Designing a minibinder against a Vibrio tetratricopeptide repeat protein

A tryptophan stands out in the binding site of this tetratricopeptide repeat protein from Vibrio, on a helical surface that mixes aromatic and aliphatic side chains with histidines and charged residues. All structures and outcomes described here are computed predictions, and none comes from an experiment.

Target sequence: MQWQQILLSDSLRVLGSCQASIIIGERVAKSALSNKHQYWALHVVATSKQYMGDYDEAISLFIQSQAFATELYLSFSYQHLGKLYVEQGRLKEAEAPFNEALNIRRKYDKPLLESSTLKALQGLEELRKKSTRNVYEP

Starting binder: MSRYRSVRERLPPELQKVYLYDDAVELAFLLAEYLGSEDLADLVDDDDGGEVKRRIVRKVISVLLSSSS

Computed backbone of the complex, before any changes:
Amino acid sequence: MQWQQILLSDSLRVLGSCQASIIIGERVAKSALSNKHQYWALHVVATSKQYMGDYDEAISLFIQSQAFATELYLSFSYQHLGKLYVEQGRLKEAEAPFNEALNIRRKYDKPLLESSTLKALQGLEELRKKSTRNVYEP
Amino acid sequence: MSRYRSVRERLPPELQKVYLYDDAVELAFLLAEYLGSEDLADLVDDDDGGEVKRRIVRKVISVLLSSSS
């Protein structure tokens, strides 16, 4: 039943009900039955914290989740770390996580996942170009 | 341009669409893992704004309801 709870938790996050997502995800993480359940429970809680703007806690949880990840699962952690850095305006720091996610997603031949990371990198590049045009602007 | 709006709502429209697509793809991956399916393409169509996100959420809810006993 834990995988169903993880699916519900993530659906709530996607719908914007991040507090409800966290409640469910934390319960799974407390008694996770496998590394797979542990990773995704922590990952969804981390993502919900990110979406609420609790960035320090989100980063901590993403890093914590990585101890339970397969290589392919790591790409999701790196994808969200990249997005988290973009949300904080830390554009130089976002590039490395997105590149790690891209490399993994290419290795595992996941074209839809790869496309999502490529779109994020393209958006990051456009955002960096706008930022550098005003280097001396206060 | 309220300072209290969500950071994601303040991103350029192109990045907002990227975030919507990323949410849908990730949830589709989790659903595929649950079903034992390897095919994400049937779960996520081309990006069309918020509609792809709502479609995948409806699919997840439908699967969860049909698997409850």

The starting binder has 69 residues. Its first helix places E26, F29 and L30 against that tryptophan, target W40, while its second helix covers target L7, V14 and L15. Each trial applies substitutions to the reference, meaning the best binder so far, and is compared with it.

Trial 1 makes E26Q, A41S and K53L, and the modelled interface improves. Binder E26 forms a salt bridge with target R13 but sits near the like charge of D10. Glutamine gives up the bridge and hydrogen bonds to target D10, keeping the bonds to H43 and H80. In the second helix, L53 still rests on target V14 without lysine's backbone hydrogen bond, while loop position 41 stays marginal. Relief of repulsion is a plausible reason, though no substitution is tested alone. All three enter the reference.

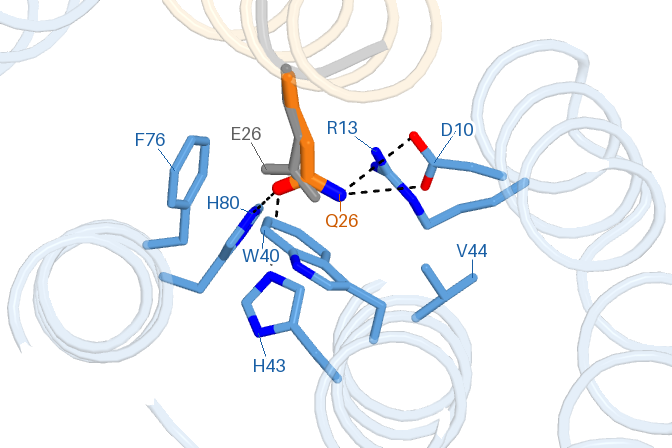
E26Q with target D10, R13, W40, H43 and H80, showing the old side chain in gray, the new in orange and target residues in blue. Here and below, any dashes link polar atoms that lie close in one sampled model; only those that persist from model to model count as bonds in the text.

Trial 2 pairs S6L with E14D and ranks about the same, so neither is kept. The loop leucine settles against target G16 and Y51, while shortening binder E14 removes its salt bridge to target K130. These changes may be minor or may cancel.

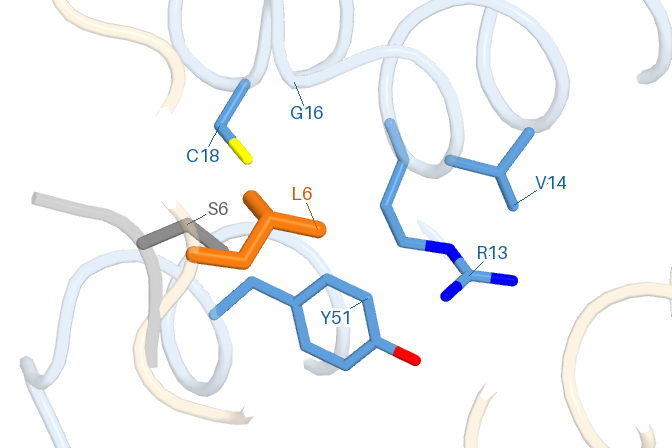
S6L beside target G16, C18 and Y51.

Trial 3 combines R8Y, Q26Y and V60L, ranks worse and is dropped. Tyrosine at 26 lies against several target residues and keeps the hydrogen bond to H43, but loses those to D10 and H80. Binder position 8 loses its bond to the target V14 backbone, and position 60 stays on target L7. The missing polar bonds may outweigh the added packing.

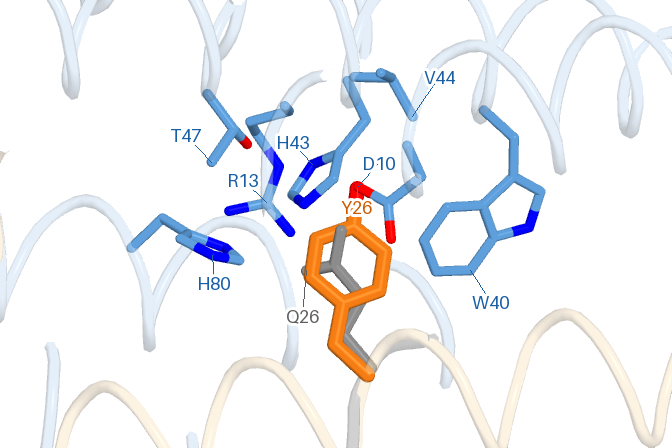
Q26Y among target D10, R13, W40, H43 and H80.

With E14D and L27K in trial 4, the modelled interface deteriorates and the reference stands. Binder L27, in the first helix, lies against target D10 and S11. Lysine adds a salt bridge to the former and a hydrogen bond to the latter, but these may not repay the cost of taking a charge out of water. E14D again removes the bridge to target K130, a loss tolerated in trial 2.

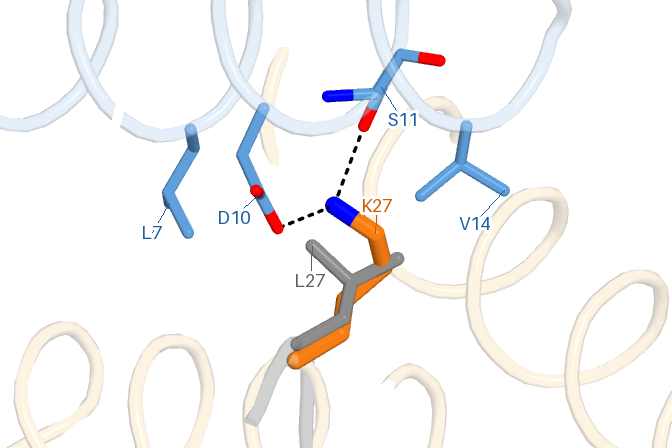
L27K with target L7, D10, S11 and V14.

Trial 5 introduces Y4A and S6D, leaving the ranking essentially level and the reference unchanged. Both original residues, in the binder's opening loop, only graze the target. Alanine has no lasting contact and aspartate merely brushes target G16, C18 and Y51, so little seems to be at stake.

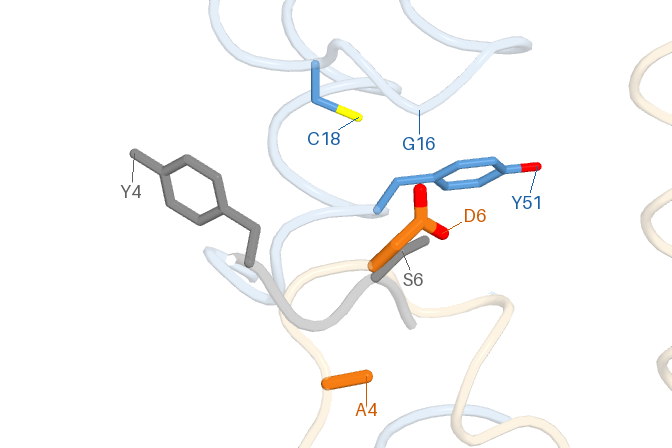
Y4A and S6D near target G16, C18 and Y51, with the old binder overlaid on the new pose.

V7L, Y19T and E33K make up trial 6, which ranks about level and is not adopted. Threonine replaces the broad contact of binder Y19 with target Y51, K83 and E87 by a hydrogen bond to K83. Binder position 7 loses its backbone bond to target Y51, and position 33 its salt bridge to target K36. The contacts do not explain why these losses cost so little.

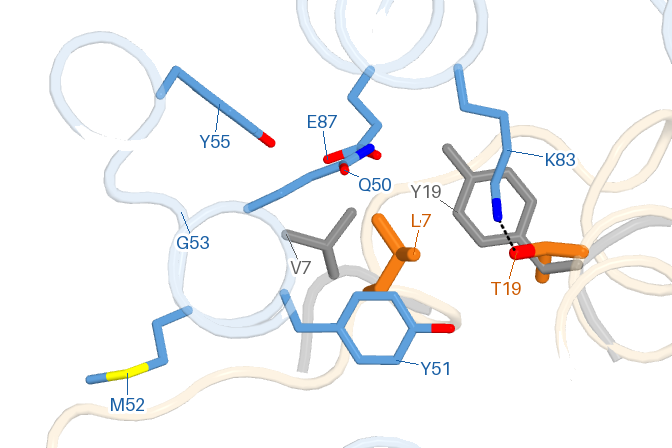
Y19T and V7L with target Y51, K83 and E87.

Trial 7 tests Y4Q, Y21E and L30S, and the design ranks worse and is set aside. Binder L30 fits against target W3, D10 and W40, whereas serine retains only the backbone hydrogen bond to W3. Binder position 21 trades packing along target S115, S116 and K119 for a salt bridge to K119, and position 4 remains peripheral. Reduced packing at 21, 30 or both is a likely cause.

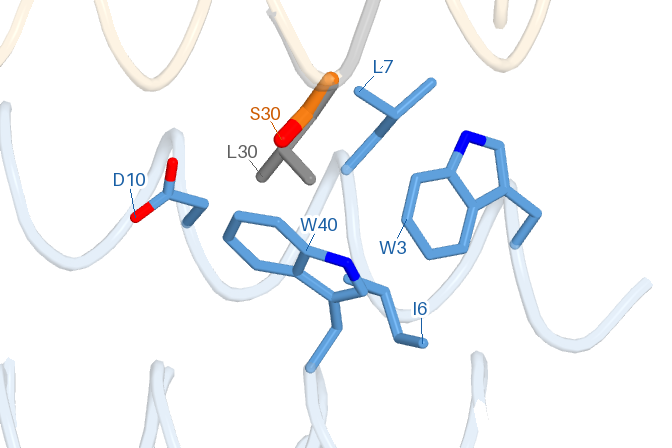
L30S among target W3, L7, D10 and W40.

In trial 8, Y4F and V57F give a modelled interface that deteriorates, and neither is retained. Binder V57 touches target L15, and phenylalanine extends to target S11 and V14 as well, while binder F4 finds no stable partner. Elsewhere, binder D23 loses its bridge to target K83 and binder Y34 leaves target L7. The bulk at 57 may shift how the helices sit.

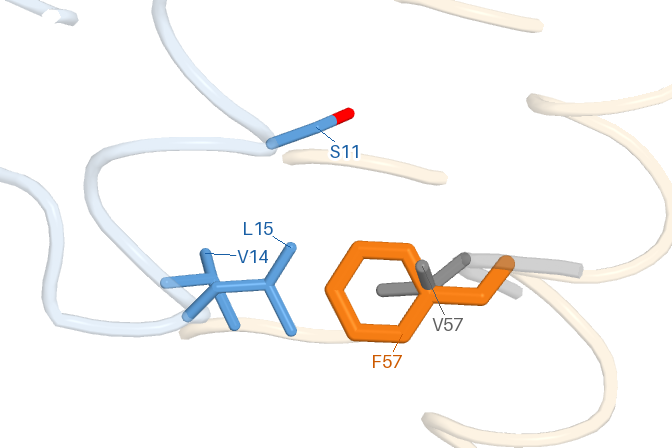
V57F beside target S11, V14 and L15.

Trial 9, with Y4A and L27D, ranks worse and is discarded. Binder A4 now touches target Y51. Aspartate at 27 hydrogen bonds to target S11 but brings a negative charge next to D10. Repulsion may contribute, yet the lysine design also fell back, suggesting that either charge suits this spot poorly.

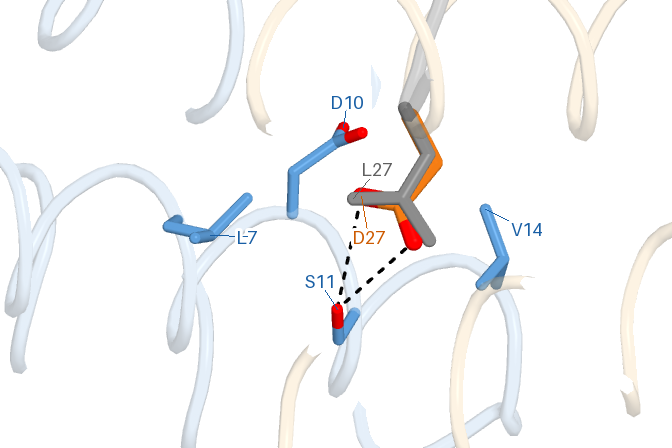
L27D with target L7, D10, S11 and V14.

Trial 10 applies V7A, Y21K and D23E with no clear change in rank, so the reference stays. Glutamate at 23 preserves the salt bridges to target R13 and K83, which may matter more than its lost hydrogen bond to target Y51. Alanine at 7 has only fleeting contacts, and lysine at 21 swaps packing for a like-charge approach to target K119.

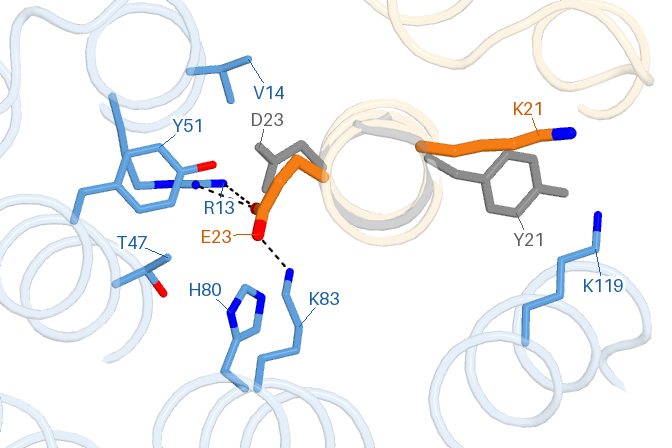
D23E and Y21K with target R13, Y51, K83 and K119.

Trial 11 brings together D22E, L27K and V60L, and the modelled interface deteriorates sharply. Lengthening binder D22 moves its salt bridge from target K83 to R105 and removes the hydrogen bond to target Q79. Lysine at 27 again pairs with target D10, and leucine at 60 stays on target L7. Both also appear in earlier setbacks, so the share due to D22E is unknown. None is kept.

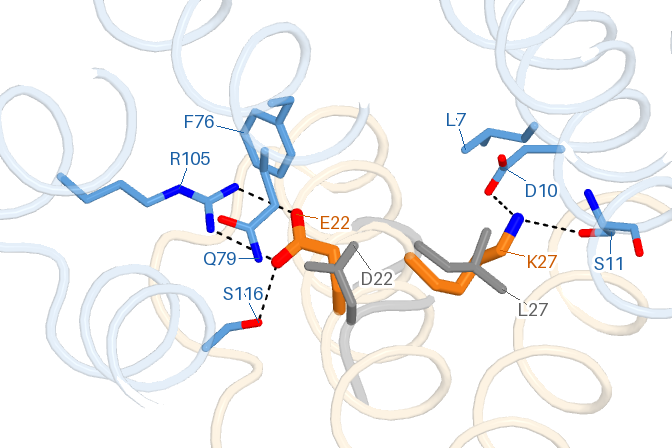
D22E and L27K with target D10, S11, Q79, R105 and S116.

Trial 12 makes Y19F and E38D, and the design ranks better. Without its hydroxyl, the first-helix ring at 19 no longer hydrogen bonds to target E87 or the K83 backbone, and lies against target K83 and V86. Binder R8 gains contacts with target Y51 and E87, while loop position 38, previously free, just reaches target K110. A nonpolar ring may suit the valine and the lysine's carbon chain, though the substitutions are not tested separately. Both join the reference.

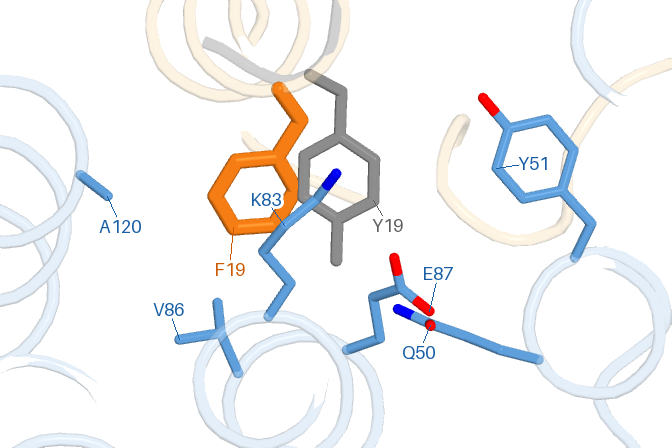
Y19F among target Y51, K83, V86 and E87.

R5P, V7A and Y34E in trial 13 leave the rank much as it is and are not carried forward. Binder positions 5 and 7 have little or no contact either way. Glutamate at 34 loses target W3 but still touches target L7 and hydrogen bonds to Q4, which may be enough.

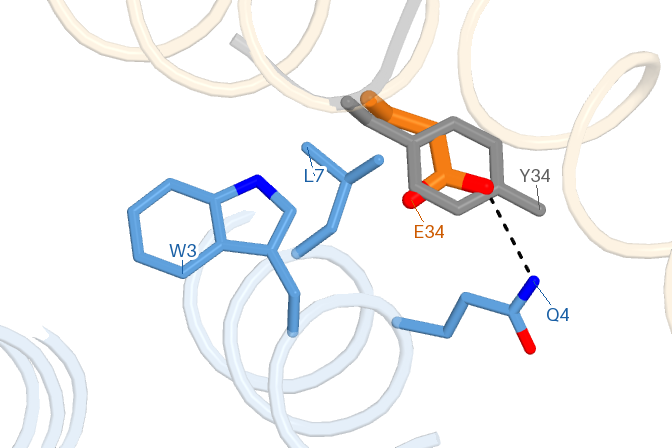
Y34E beside target W3, Q4 and L7.

Trial 14 tries S2V, R8Y and Y34E, and the modelled interface holds roughly steady, leaving the reference in place. Binder V2 picks up target L15. Tyrosine at 8 loses arginine's salt bridge to target E87 but replaces a like-charge approach to target K83 with a hydrogen bond, possibly an even trade. Binder E34 behaves as before.

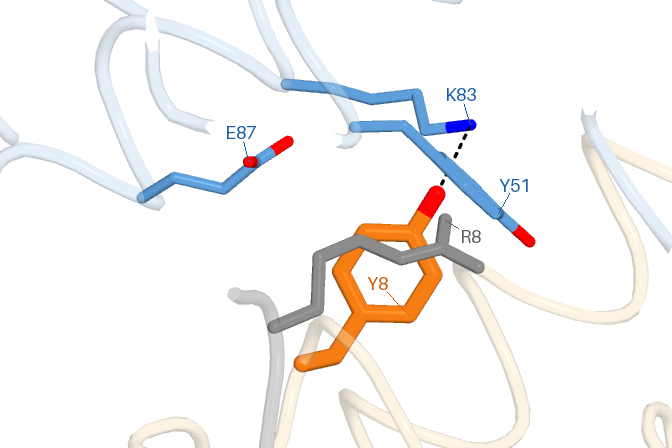
R8Y with target Y51, K83 and E87.

Trial 15 combines L15V, V18D and D22A, ranks about equal and is not adopted. Binder V15 adds contact with target L127, while binder D18 keeps target K119 but loses A120. Alanine at 22 still touches target Q79 and K83 without aspartate's hydrogen bonds or salt bridge, so those bonds appear dispensable in this combination.

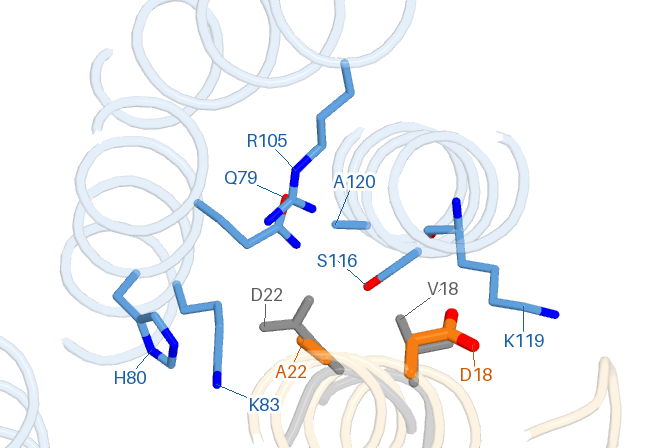
D22A and V18D with target Q79, K83, S116, K119 and A120.

With L11Y, Y21W and L27F, trial 16 ranks far worse and is rejected. Binder Y11 lies on target E87, and binder W21 spreads from target S116 to L112 and S115. Phenylalanine at 27 shifts its packing from target D10 to L7 and S11, with a backbone bond to D10. Binder R8 also loses target Y51. Three larger side chains may disturb the fit, but none can be singled out.

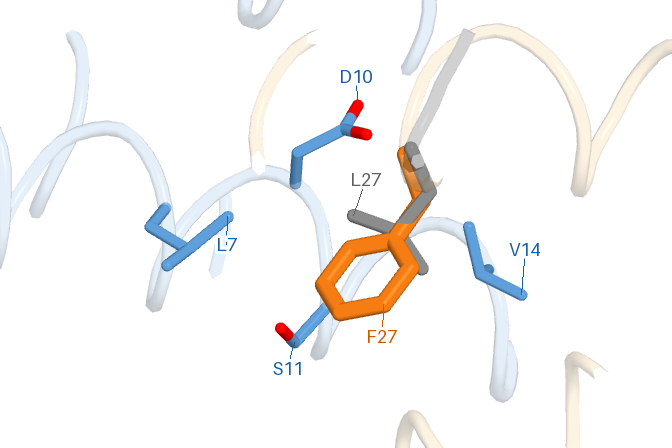
L27F with target L7, D10, S11 and V14.

The best design is that of trial 12, which carries Y19F, Q26 in place of E26, E38D, A41S and K53L. It ranks far better than the start, and its interface is predicted with confidence.

Final binder: MSRYRSVRERLPPELQKVFLYDDAVQLAFLLAEYLGSDDLSDLVDDDDGGEVLRRIVRKVISVLLSSSS

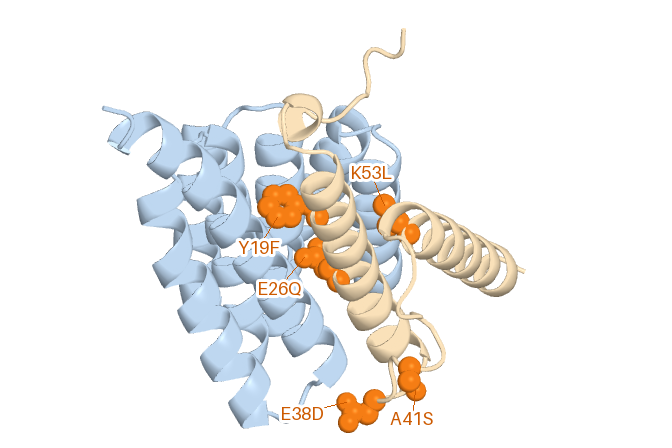
The final complex, with the target in pale blue, the binder in pale orange and side chains that differ from the start as orange spheres.

The predictions favor a binder helix with a nonpolar core. Binder F29 covers target W40, L72, Y73, F76 and L113, and binder L30 meets both target W3 and W40. Aliphatic residues at binder 53, 57, 60 and 64 cover target L7, L8, V14 and L15. The case for positions 29 and 64 rests on contacts alone, since neither is varied.

Beside that core, the favored design has a neutral amide at 26 for target D10, H43 and H80, an acid at 23 for target R13 and K83, and a nonpolar ring at 19 for target K83 and V86. Binder position 34 and much of the opening loop appear tolerant. With the caution that every trial changes several residues, the predictions favor keeping leucine at 27 and avoiding a charge or ring there, a bulky ring at 26 or 57, and a small polar residue at 30.